# Nanobody variants against a 2Fe-2S ferredoxin-type domain

The target is a 2Fe-2S ferredoxin-type domain-containing protein from Myxococcota.

Target sequence: MTRPSAATIQFGRDFGALEVPVGTTLLAAAARAKAPLGNACRGQGVCRACAVRVVRGAELLDAPGELERRMQLDPGWRMACKTRVARGGQLQLWIPHWGGDLPCP

Starting nanobody (the binder and initial template), numbered sequentially: QVQLVESGGGLVQPGGSLRLSCVDSRSISSIDFMNWYRQAPGKERELVAALLNAGGTNYADSVKGRFTISRDNAKNTVYLQMRDLKPEDTAVYYCNLISIRRSSSDPWGQGTQVTVSS

Predicted complex (target, then binder):
Amino acid sequence: MTRPSAATIQFGRDFGALEVPVGTTLLAAAARAKAPLGNACRGQGVCRACAVRVVRGAELLDAPGELERRMQLDPGWRMACKTRVARGGQLQLWIPHWGGDLPCP
Amino acid sequence: QVQLVESGGGLVQPGGSLRLSCVDSRSISSIDFMNWYRQAPGKERELVAALLNAGGTNYADSVKGRFTISRDNAKNTVYLQMRDLKPEDTAVYYCNLISIRRSSSDPWGQGTQVTVSS
């Protein structure tokens, strides 16, 4: 039986890093790290309030589902409430609120 | 040609106030992140204030309690109200409005100069 792996998530420049197990949503991870993030639809996936930019580690995340695809987000953006860590590794997320410059692709 | 314009800067004495304005050709109702940054000579650009379209604000520690970011959807404008200005607030202030849906680019404007000097 394989042990669950974990990802280390860096939240912009200013909010530090947090280790979370595979299966954790990015919204829950941000809440645990106390990194402010919108949640207007309470994770129902019908708004953009919880959107985050994935700077590094997009391959560690699950694929966007139909609800997220309907949001028509620009490349590199994910809905944190509907995105789970699928594999362990190093993940870096950003929104302007968390400090640091806008990431380049 | 220029889609985002900052205004409202100027020369002010310490303790004074200014309100900066940011206007973009896009409707601000379609903007997901509304931000003000500043850059002083010889320094890196730093975030000053952020307003999420869904609500919520964050401020750099150096301006908390003195600066307020806001918007007026009817005037399609984002504001930065600055109070109790200090010499270290001297910088060029830039508005940055980010849409995360398929849309045109999110350009930087030219900025507006704020100078705090006695």
């Amino acid at each position: 039986m394989t042990r669950p792996s974990a990802a280390t998530i860096q939240f912009g420049r200013d909010f530090g890093a947090l280790e979370v197990p595979v299966g954790t949503t990015l919204l829950a991870a941000a809440a645990r790290a106390k990194a402010p993030l919108g949640n207007a639809c309470r994770g129902q996936g019908v708004c953009r309030a919880c959107a985050v930019r994935v700077v590094r580690g997009a391959e560690l995340l699950d694929a966007p589902g139909e609800l997220e695809r309907r949001m028509q987000l620009d490349p590199g953006w994910r809905m944190a409430c509907k995105t789970r860590v699928a594999r362990g590794g190093q993940l870096q997320l950003w929104i302007p609120h968390w400090g640091g410059d806008l990431p380049c692709p | 040609q220029v889609q985002l314009v900052e205004s409202g800067g100027g020369l002010v004495q310490p303790g004074g106030s200014l309100r900066l304005s940011c206007v973009d050709s896009r409707s601000i109702s379609s903007i997901d992140f509304m931000n003000w940054y500043r850059q002083a000579p010889g320094k890196e650009r730093e975030l000053v204030a952020a307003l999420l379209n869904a609500g919520g604000t964050n401020y750099a520690d150096s301006v908390k309690g003195r600066f307020t970011i806001s918007r007026d959807n009817a005037k399609n404008t984002v504001y930065l109200q600055m109070r109790d200005l200090k010499p270290e607030d001297t910088a060029v202030y830039y508005c940055n409005l980010i849409s995360i849906r398929r849309s045109s680019s999110d350009p930087w404007g030219q900025g507006t100069q704020v100078t705090v000097s006695s």

All structures and binding effects described here are computed predictions, not measurements.

## p.Ala50His

Binder Ala50, in CDR2, rests against His97 in a helix of the target. The predicted verdict on the p.Ala50His candidate is an impaired binder. No reliable placement on the target emerges, so its contacts are unknown. An imidazole ring is probably too bulky for the space that the alanine methyl occupies.

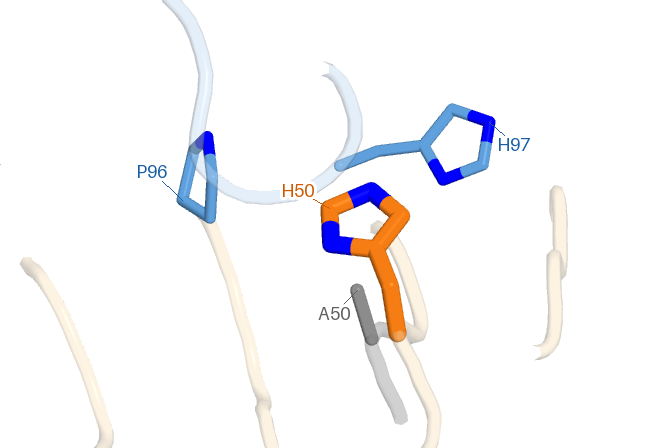
Close-up of p.Ala50His near target Pro96 and His97, with the old side chain gray, the new one orange and target residues blue. In every panel, a dashed line is a polar contact in that particular model; some don't hold up in repeat predictions, and the text doesn't count them.

## p.Asp106Tyr

Binder Asp106, in CDR3, has no consistent contact with the target. If the binder undergoes p.Asp106Tyr, its complex is predicted to form about as readily. The tyrosine finds no regular partner either, which likely explains why exchanging a charge for an aromatic ring matters so little. The template stays the same.

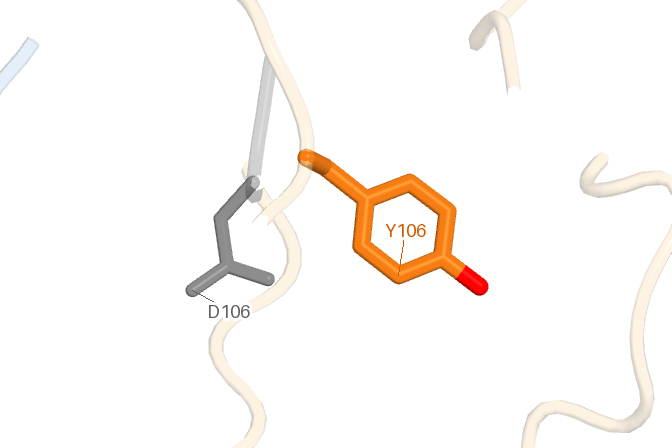
Close-up of p.Asp106Tyr, with no target residue near enough to be drawn.

## p.Leu52Val/p.Ile100Leu/p.Arg101Met

Binder Leu52 in CDR2 grazes target Gly38. In CDR3, Ile100 nestles against target Arg48, Leu73 and Trp77 and makes a backbone-to-backbone hydrogen bond with Asp74. Binder Arg101 lies along target Arg48 despite their shared positive charge.

As far as predicted binding goes, the combination is detrimental. The complex cannot be modelled with confidence. Methionine removes a possible charge repulsion, but leucine branches farther from the backbone than isoleucine and may fit less well. The three effects cannot be separated.

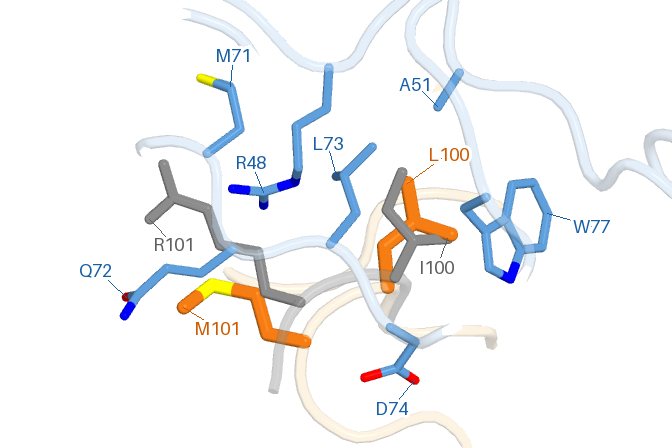
Close-up of p.Ile100Leu/p.Arg101Met with target Arg48, Leu73, Asp74 and Trp77.

## p.Ile98His/p.Ile100Leu/p.Arg101Gln

All three replacements fall in CDR3. Binder Ile98 leans on Trp94 in a target strand, Ile100 touches target Arg48, Leu73, Asp74 and Trp77, and Arg101 flanks Arg48.

Binding-wise, the candidate is predicted to be severely impaired. Its position on the target is uncertain. A polar histidine may be a poor substitute for isoleucine beside the tryptophan, although the other two replacements could also contribute.

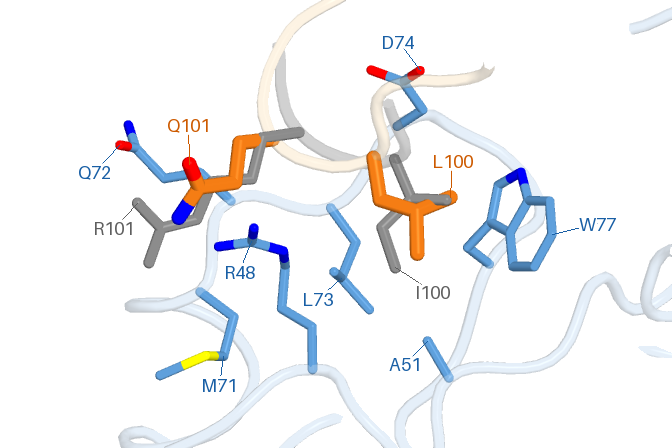
Close-up of p.Ile100Leu/p.Arg101Gln among target Arg48, Met71, Leu73, Asp74 and Trp77.

## p.Asp32Leu/p.Asn35Val/p.Thr57Asn

In CDR1, binder Asp32 lies against target Arg48 and forms a salt bridge with it, while Asn35 meets target Pro96. Thr57 in CDR2 only brushes target His97.

The computed verdict is a roughly equivalent binder, and the template is kept. Leu32 still touches Arg48 but cannot form the salt bridge, and Val35 and Asn57 retain the old contacts. Elsewhere, binder Arg102 gains a hydrogen bond to the backbone of target Leu73, binder Trp108 reaches target Pro105, and binder Asp106 nears the similarly charged target Asp74. The salt bridge may be dispensable, or new contacts may offset its loss.

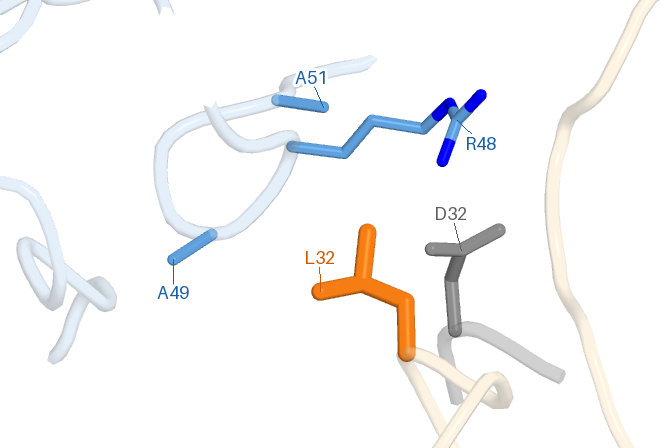
Close-up of p.Asp32Leu beside target Arg48, Ala49 and Ala51.

## p.Phe33Val

Binder Phe33, in CDR1, sits against a hydrophobic cluster of target Trp77, Ile95 and Pro96. With p.Phe33Val, the complex is expected to form far less readily. No dependable binding arrangement is found. Valine is hydrophobic too, but it is probably too short to span the three residues. Since this is the only replacement, it marks the phenyl ring as a likely anchor.

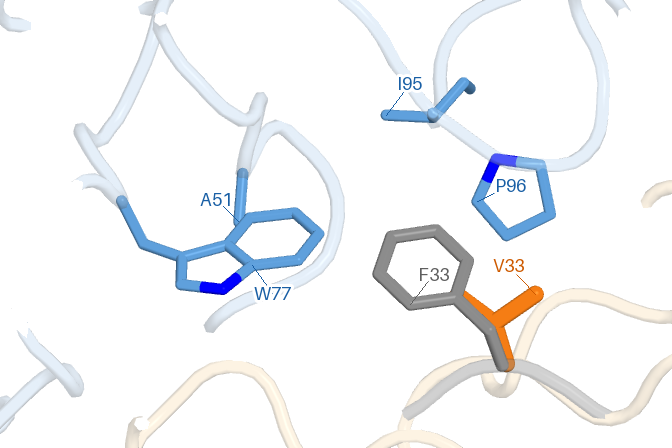
Close-up of p.Phe33Val, overlaid on the template's pose, with target Ala51, Trp77, Ile95 and Pro96.

## p.Asp32Glu/p.Asn35Trp/p.Ala54Leu

Binder Asp32 pairs with target Arg48, and Asn35 touches target Pro96. Ala54 in CDR2 skims target Ala40 and Ala49.

For predicted binding, this set is strongly detrimental. The candidate has no well-defined placement. All three side chains grow, and crowding by the large tryptophan next to Pro96 is one plausible cause, though it is not tested alone.

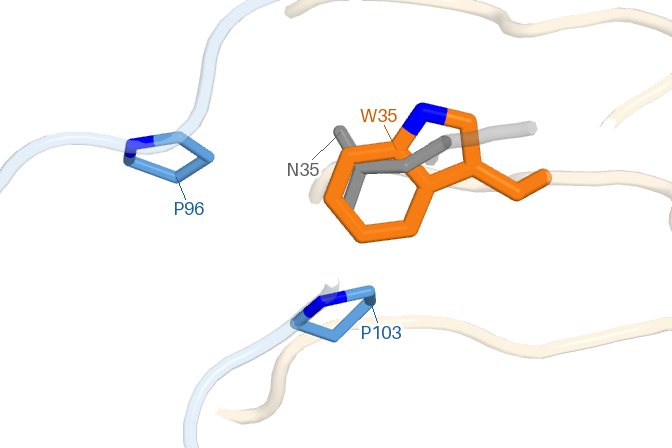
Close-up of p.Asn35Trp near target Pro96 and Pro103.

## p.Asp32Glu/p.Asn53Ala/p.Thr57Ser

Binder Asp32 supplies the salt bridge to target Arg48. In CDR2, Asn53 has no lasting target contact and Thr57 lightly touches target His97.

Binding-wise, the candidate is predicted to be essentially unchanged, so the template stands. Glu32 preserves both the salt bridge and the close contact with Arg48, while Ala53 and Ser57 have no regular partners. The flexible arginine apparently accommodates a longer acid. This points to p.Asn35Trp, p.Ala54Leu or both as the trouble in the preceding candidate.

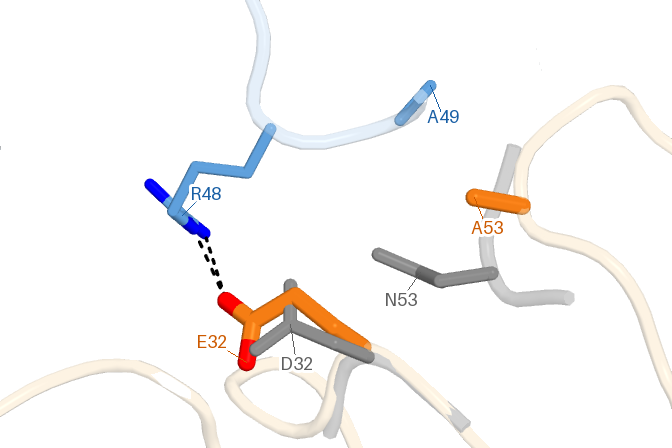
Close-up of p.Asp32Glu/p.Asn53Ala with target Arg48 and Ala49.

## p.Phe33Leu/p.Ala54Trp/p.Ser99Tyr

Binder Phe33 covers target Trp77, Ile95 and Pro96. Binder Ala54 makes marginal contact with target Ala40 and Ala49, as does Ser99 in CDR3 with target Asp74.

The predicted verdict is a greatly impaired binder. The modelled docking is too uncertain to assign contacts. Losing the ring at position 33 could be enough, given the result with valine, but the two large aromatics replacing small residues may also clash.

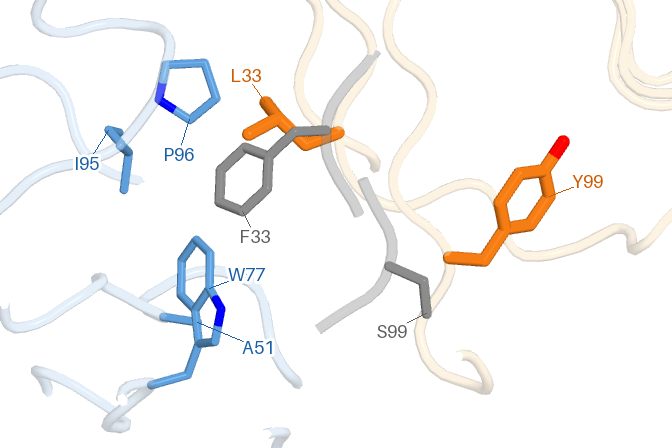
Close-up of p.Phe33Leu/p.Ser99Tyr, overlaid on the template's pose, with target Trp77, Ile95 and Pro96.

## p.Phe33Thr/p.Ile100Val/p.Arg101Trp

Binder Phe33 and Ile100 both touch target Trp77. Phe33 also reaches Ile95 and Pro96, and Ile100 reaches Arg48, Leu73 and Asp74. Binder Arg101 runs beside target Arg48.

After these replacements, the complex is predicted to form much less readily. No trustworthy structure of it results. Threonine is shaped like valine and is more polar, so it probably leaves the hydrophobic cluster poorly covered. That could mask any effect of the CDR3 replacements.

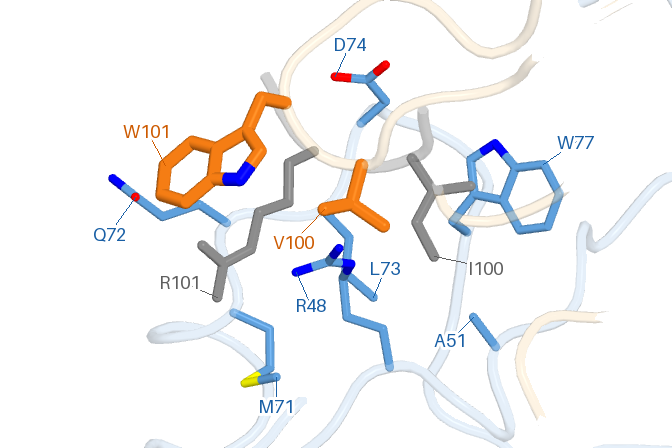
Close-up of p.Ile100Val/p.Arg101Trp, overlaid on the template's pose, with target Arg48, Leu73, Asp74 and Trp77.

## p.Gly56Asn/p.Ile100Val/p.Asp106Tyr

Binder Gly56 in CDR2 and Asp106 in CDR3 lack consistent target contacts. Ile100 sits among target Arg48, Leu73 and Trp77, its backbone hydrogen-bonded to that of Asp74.

As far as predicted binding goes, the combination is beneficial, and it becomes the template. Val100 keeps the backbone bond and the contacts with Arg48 and Trp77, but touches target Ala51 in place of Leu73. Asn56 grazes target His97, and Tyr106 has no regular partner.

Valine retains isoleucine's branching next to the backbone and may sit more snugly. Because p.Asp106Tyr alone is neutral in the predictions, the other two replacements are likelier sources of the gain, but neither is isolated.

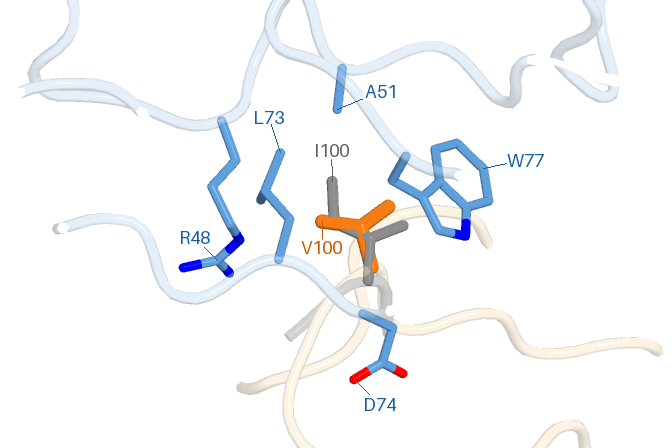
Close-up of p.Ile100Val with target Arg48, Ala51, Leu73, Asp74 and Trp77.

## p.Asp32Gly/p.Phe33His/p.Arg101Lys

In the new template, binder Asp32 forms its salt bridge with target Arg48, and Phe33 meets target Trp77, Ile95 and Pro96. Binder Arg101 lies against target Arg48 and Leu73 and hydrogen-bonds to the backbone of Met71.

Binding-wise, the candidate is expected to be heavily impaired. It adopts no convincing position on the target. Histidine offers a smaller, more polar ring than phenylalanine, glycine cannot form the salt bridge, and lysine may miss the Met71 bond. Any of these could contribute.

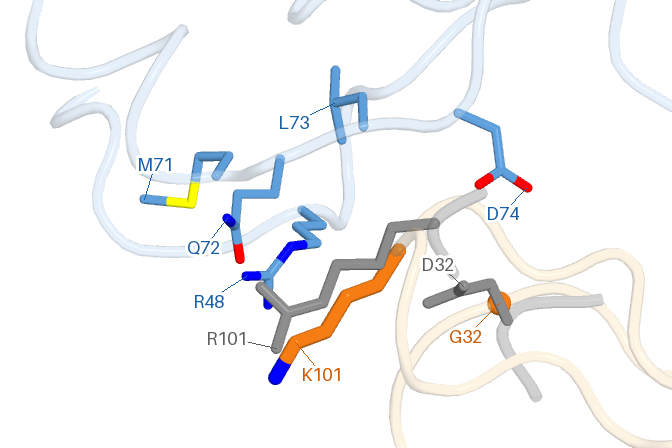
Close-up of p.Asp32Gly/p.Arg101Lys with target Arg48, Met71, Leu73 and Asp74.

## p.Ala50Lys/p.Leu52Gln/p.Asn58Ser

Binder Ala50, Leu52 and Asn58, all in CDR2, press against target His97 in this template. Asn58 also hydrogen-bonds to that residue's backbone.

The computed verdict is an impaired binder. The new contacts cannot be read reliably. A long, charged lysine may not fit the space at position 50, while glutamine and serine could loosen the enclosure around His97.

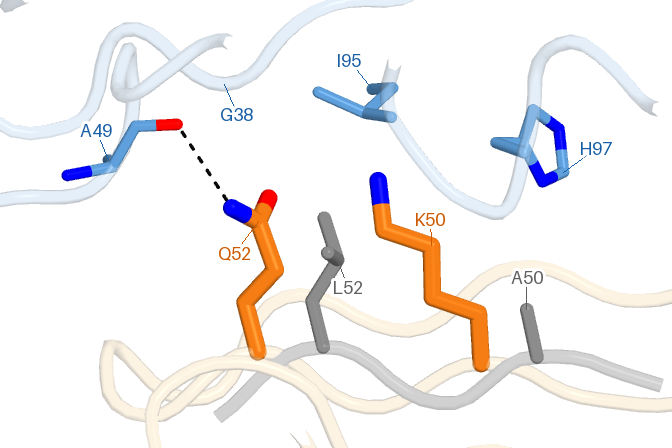
Close-up of p.Ala50Lys/p.Leu52Gln with target Gly38, Ala49, Ile95 and His97.

## p.Ala50Trp/p.Val100Tyr/p.Pro107Val

Binder Ala50 touches target His97. Val100 fits among target Arg48, Ala51 and Trp77 and keeps the backbone bond to Asp74. Pro107 in CDR3 has no persistent target contact.

If the binder takes these replacements, its complex is predicted to form far less readily. The docking is unresolved. Large aromatics replace small side chains at two contact sites, so overfilling one or both is a reasonable inference.

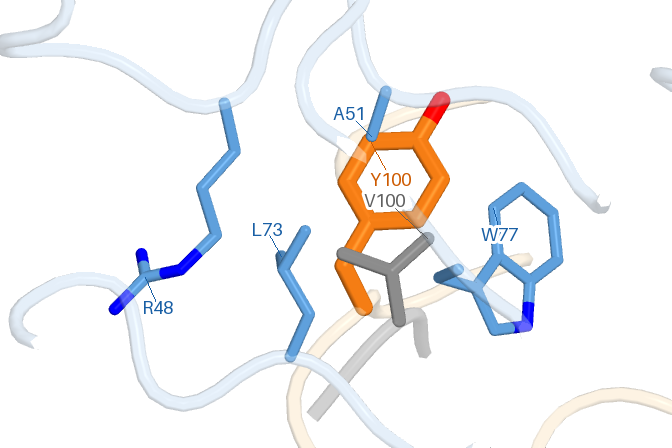
Close-up of p.Val100Tyr with target Arg48, Ala51, Leu73 and Trp77.

## p.Ala50Val

Binder Ala50 presents a single methyl group to target His97. For predicted binding, p.Ala50Val is highly beneficial, and the candidate becomes the template.

Val50 still rests on His97, and binder framework residue Leu47 gains a contact with target Pro96. Binder Leu52 loses its contact with His97, and Asn58 loses its hydrogen bond to the His97 backbone. The contacts alone do not explain the size of the gain. Valine probably fills a small gap that alanine leaves open and that histidine, lysine and tryptophan would overfill.

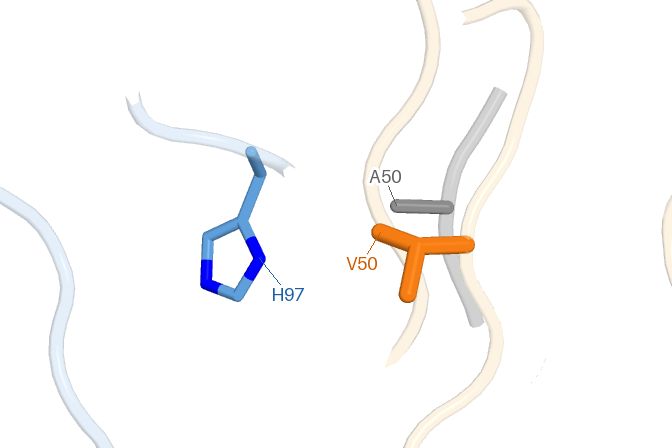
Close-up of p.Ala50Val beside target His97.

## p.Ser30Gly/p.Asn58Tyr/p.Arg102Asn

Binder Ser30 in CDR1 brushes target Arg48, and Asn58 lies against target His97. Arg102 in CDR3 hydrogen-bonds through its backbone to target Asp74.

Binding-wise, the candidate is predicted to be improved, and all three replacements are carried forward. Tyr58 keeps the His97 contact and extends to Pro36 in a target loop. Gly30 still brushes Arg48, and Asn102 retains the Asp74 bond, which needs no particular side chain. Aromatic rings pair well with proline and histidine, so the tyrosine is a plausible source of the gain, though it is not tested separately.

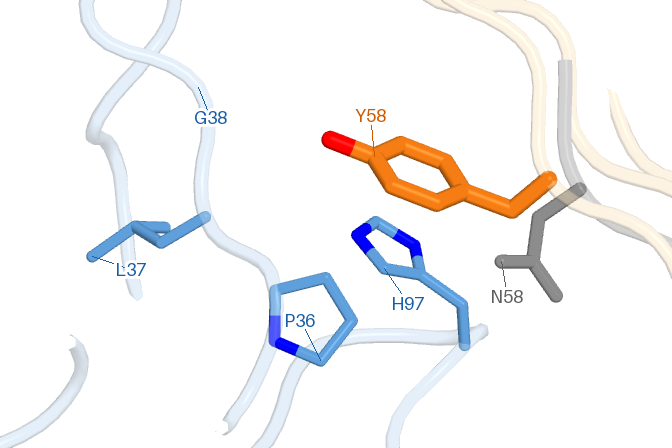
Close-up of p.Asn58Tyr with target Pro36, Leu37, Gly38 and His97.

## p.Ser30Gly/p.Ala50Val/p.Gly56Asn/p.Asn58Tyr/p.Ile100Val/p.Arg102Asn/p.Asp106Tyr

These accumulated replacements give the best design overall. It is predicted to bind far better than the starting nanobody, and its interface is modelled with confidence.

Final sequence: QVQLVESGGGLVQPGGSLRLSCVDSRSISGIDFMNWYRQAPGKERELVAVLLNAGNTYYADSVKGRFTISRDNAKNTVYLQMRDLKPEDTAVYYCNLISVRNSSSYPWGQGTQVTVSS

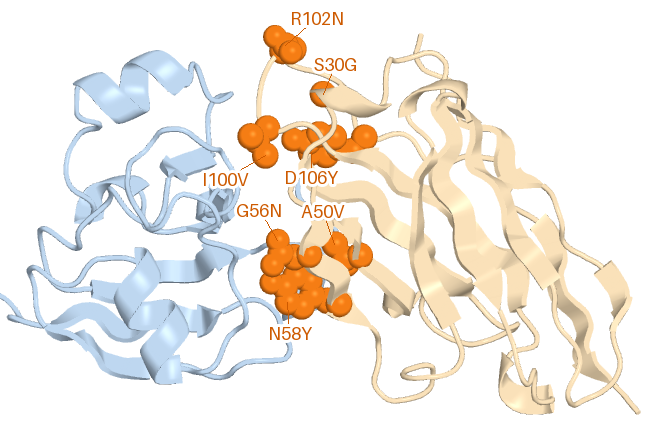
The whole final complex, with the target pale blue, the binder pale orange and side chains that differ from the start shown as orange spheres.

## What the predictions favor on this target

The predictions favor phenylalanine at binder position 33, covering target Trp77, Ile95, Pro96 and His97. Around His97, they favor a compact hydrophobic valine at position 50, the clearest single gain. Binder Leu47 and Tyr58 flank the same histidine, with the tyrosine also reaching target Pro36.

In CDR3, the favored design has aliphatic side chains at positions 98 and 100. Ile98 meets target Trp77, Trp94 and Leu102, while the short, branched Val100 fits against Arg48, Ala51 and Trp77. Backbone hydrogen bonds from binder positions 100, 102 and 103 hold target Asp74. Binder Tyr106, without a regular partner when introduced, ends up hydrogen-bonded to target Trp77 and touching Leu102 and Pro105.

Near target Arg48, either acid at binder position 32 forms the salt bridge, although leucine is tolerated in one combination. Binder Arg101 is worth keeping despite the neighboring positive charge. Every candidate replacing it is predicted to bind worse, though each carries other changes.

The predictions argue against shrinking binder Phe33 or putting bulky or long side chains at position 50. With less certainty, since the evidence comes from combinations, they also disfavor large residues at positions 35, 54 and 99, histidine at 98, and leucine or tyrosine at 100.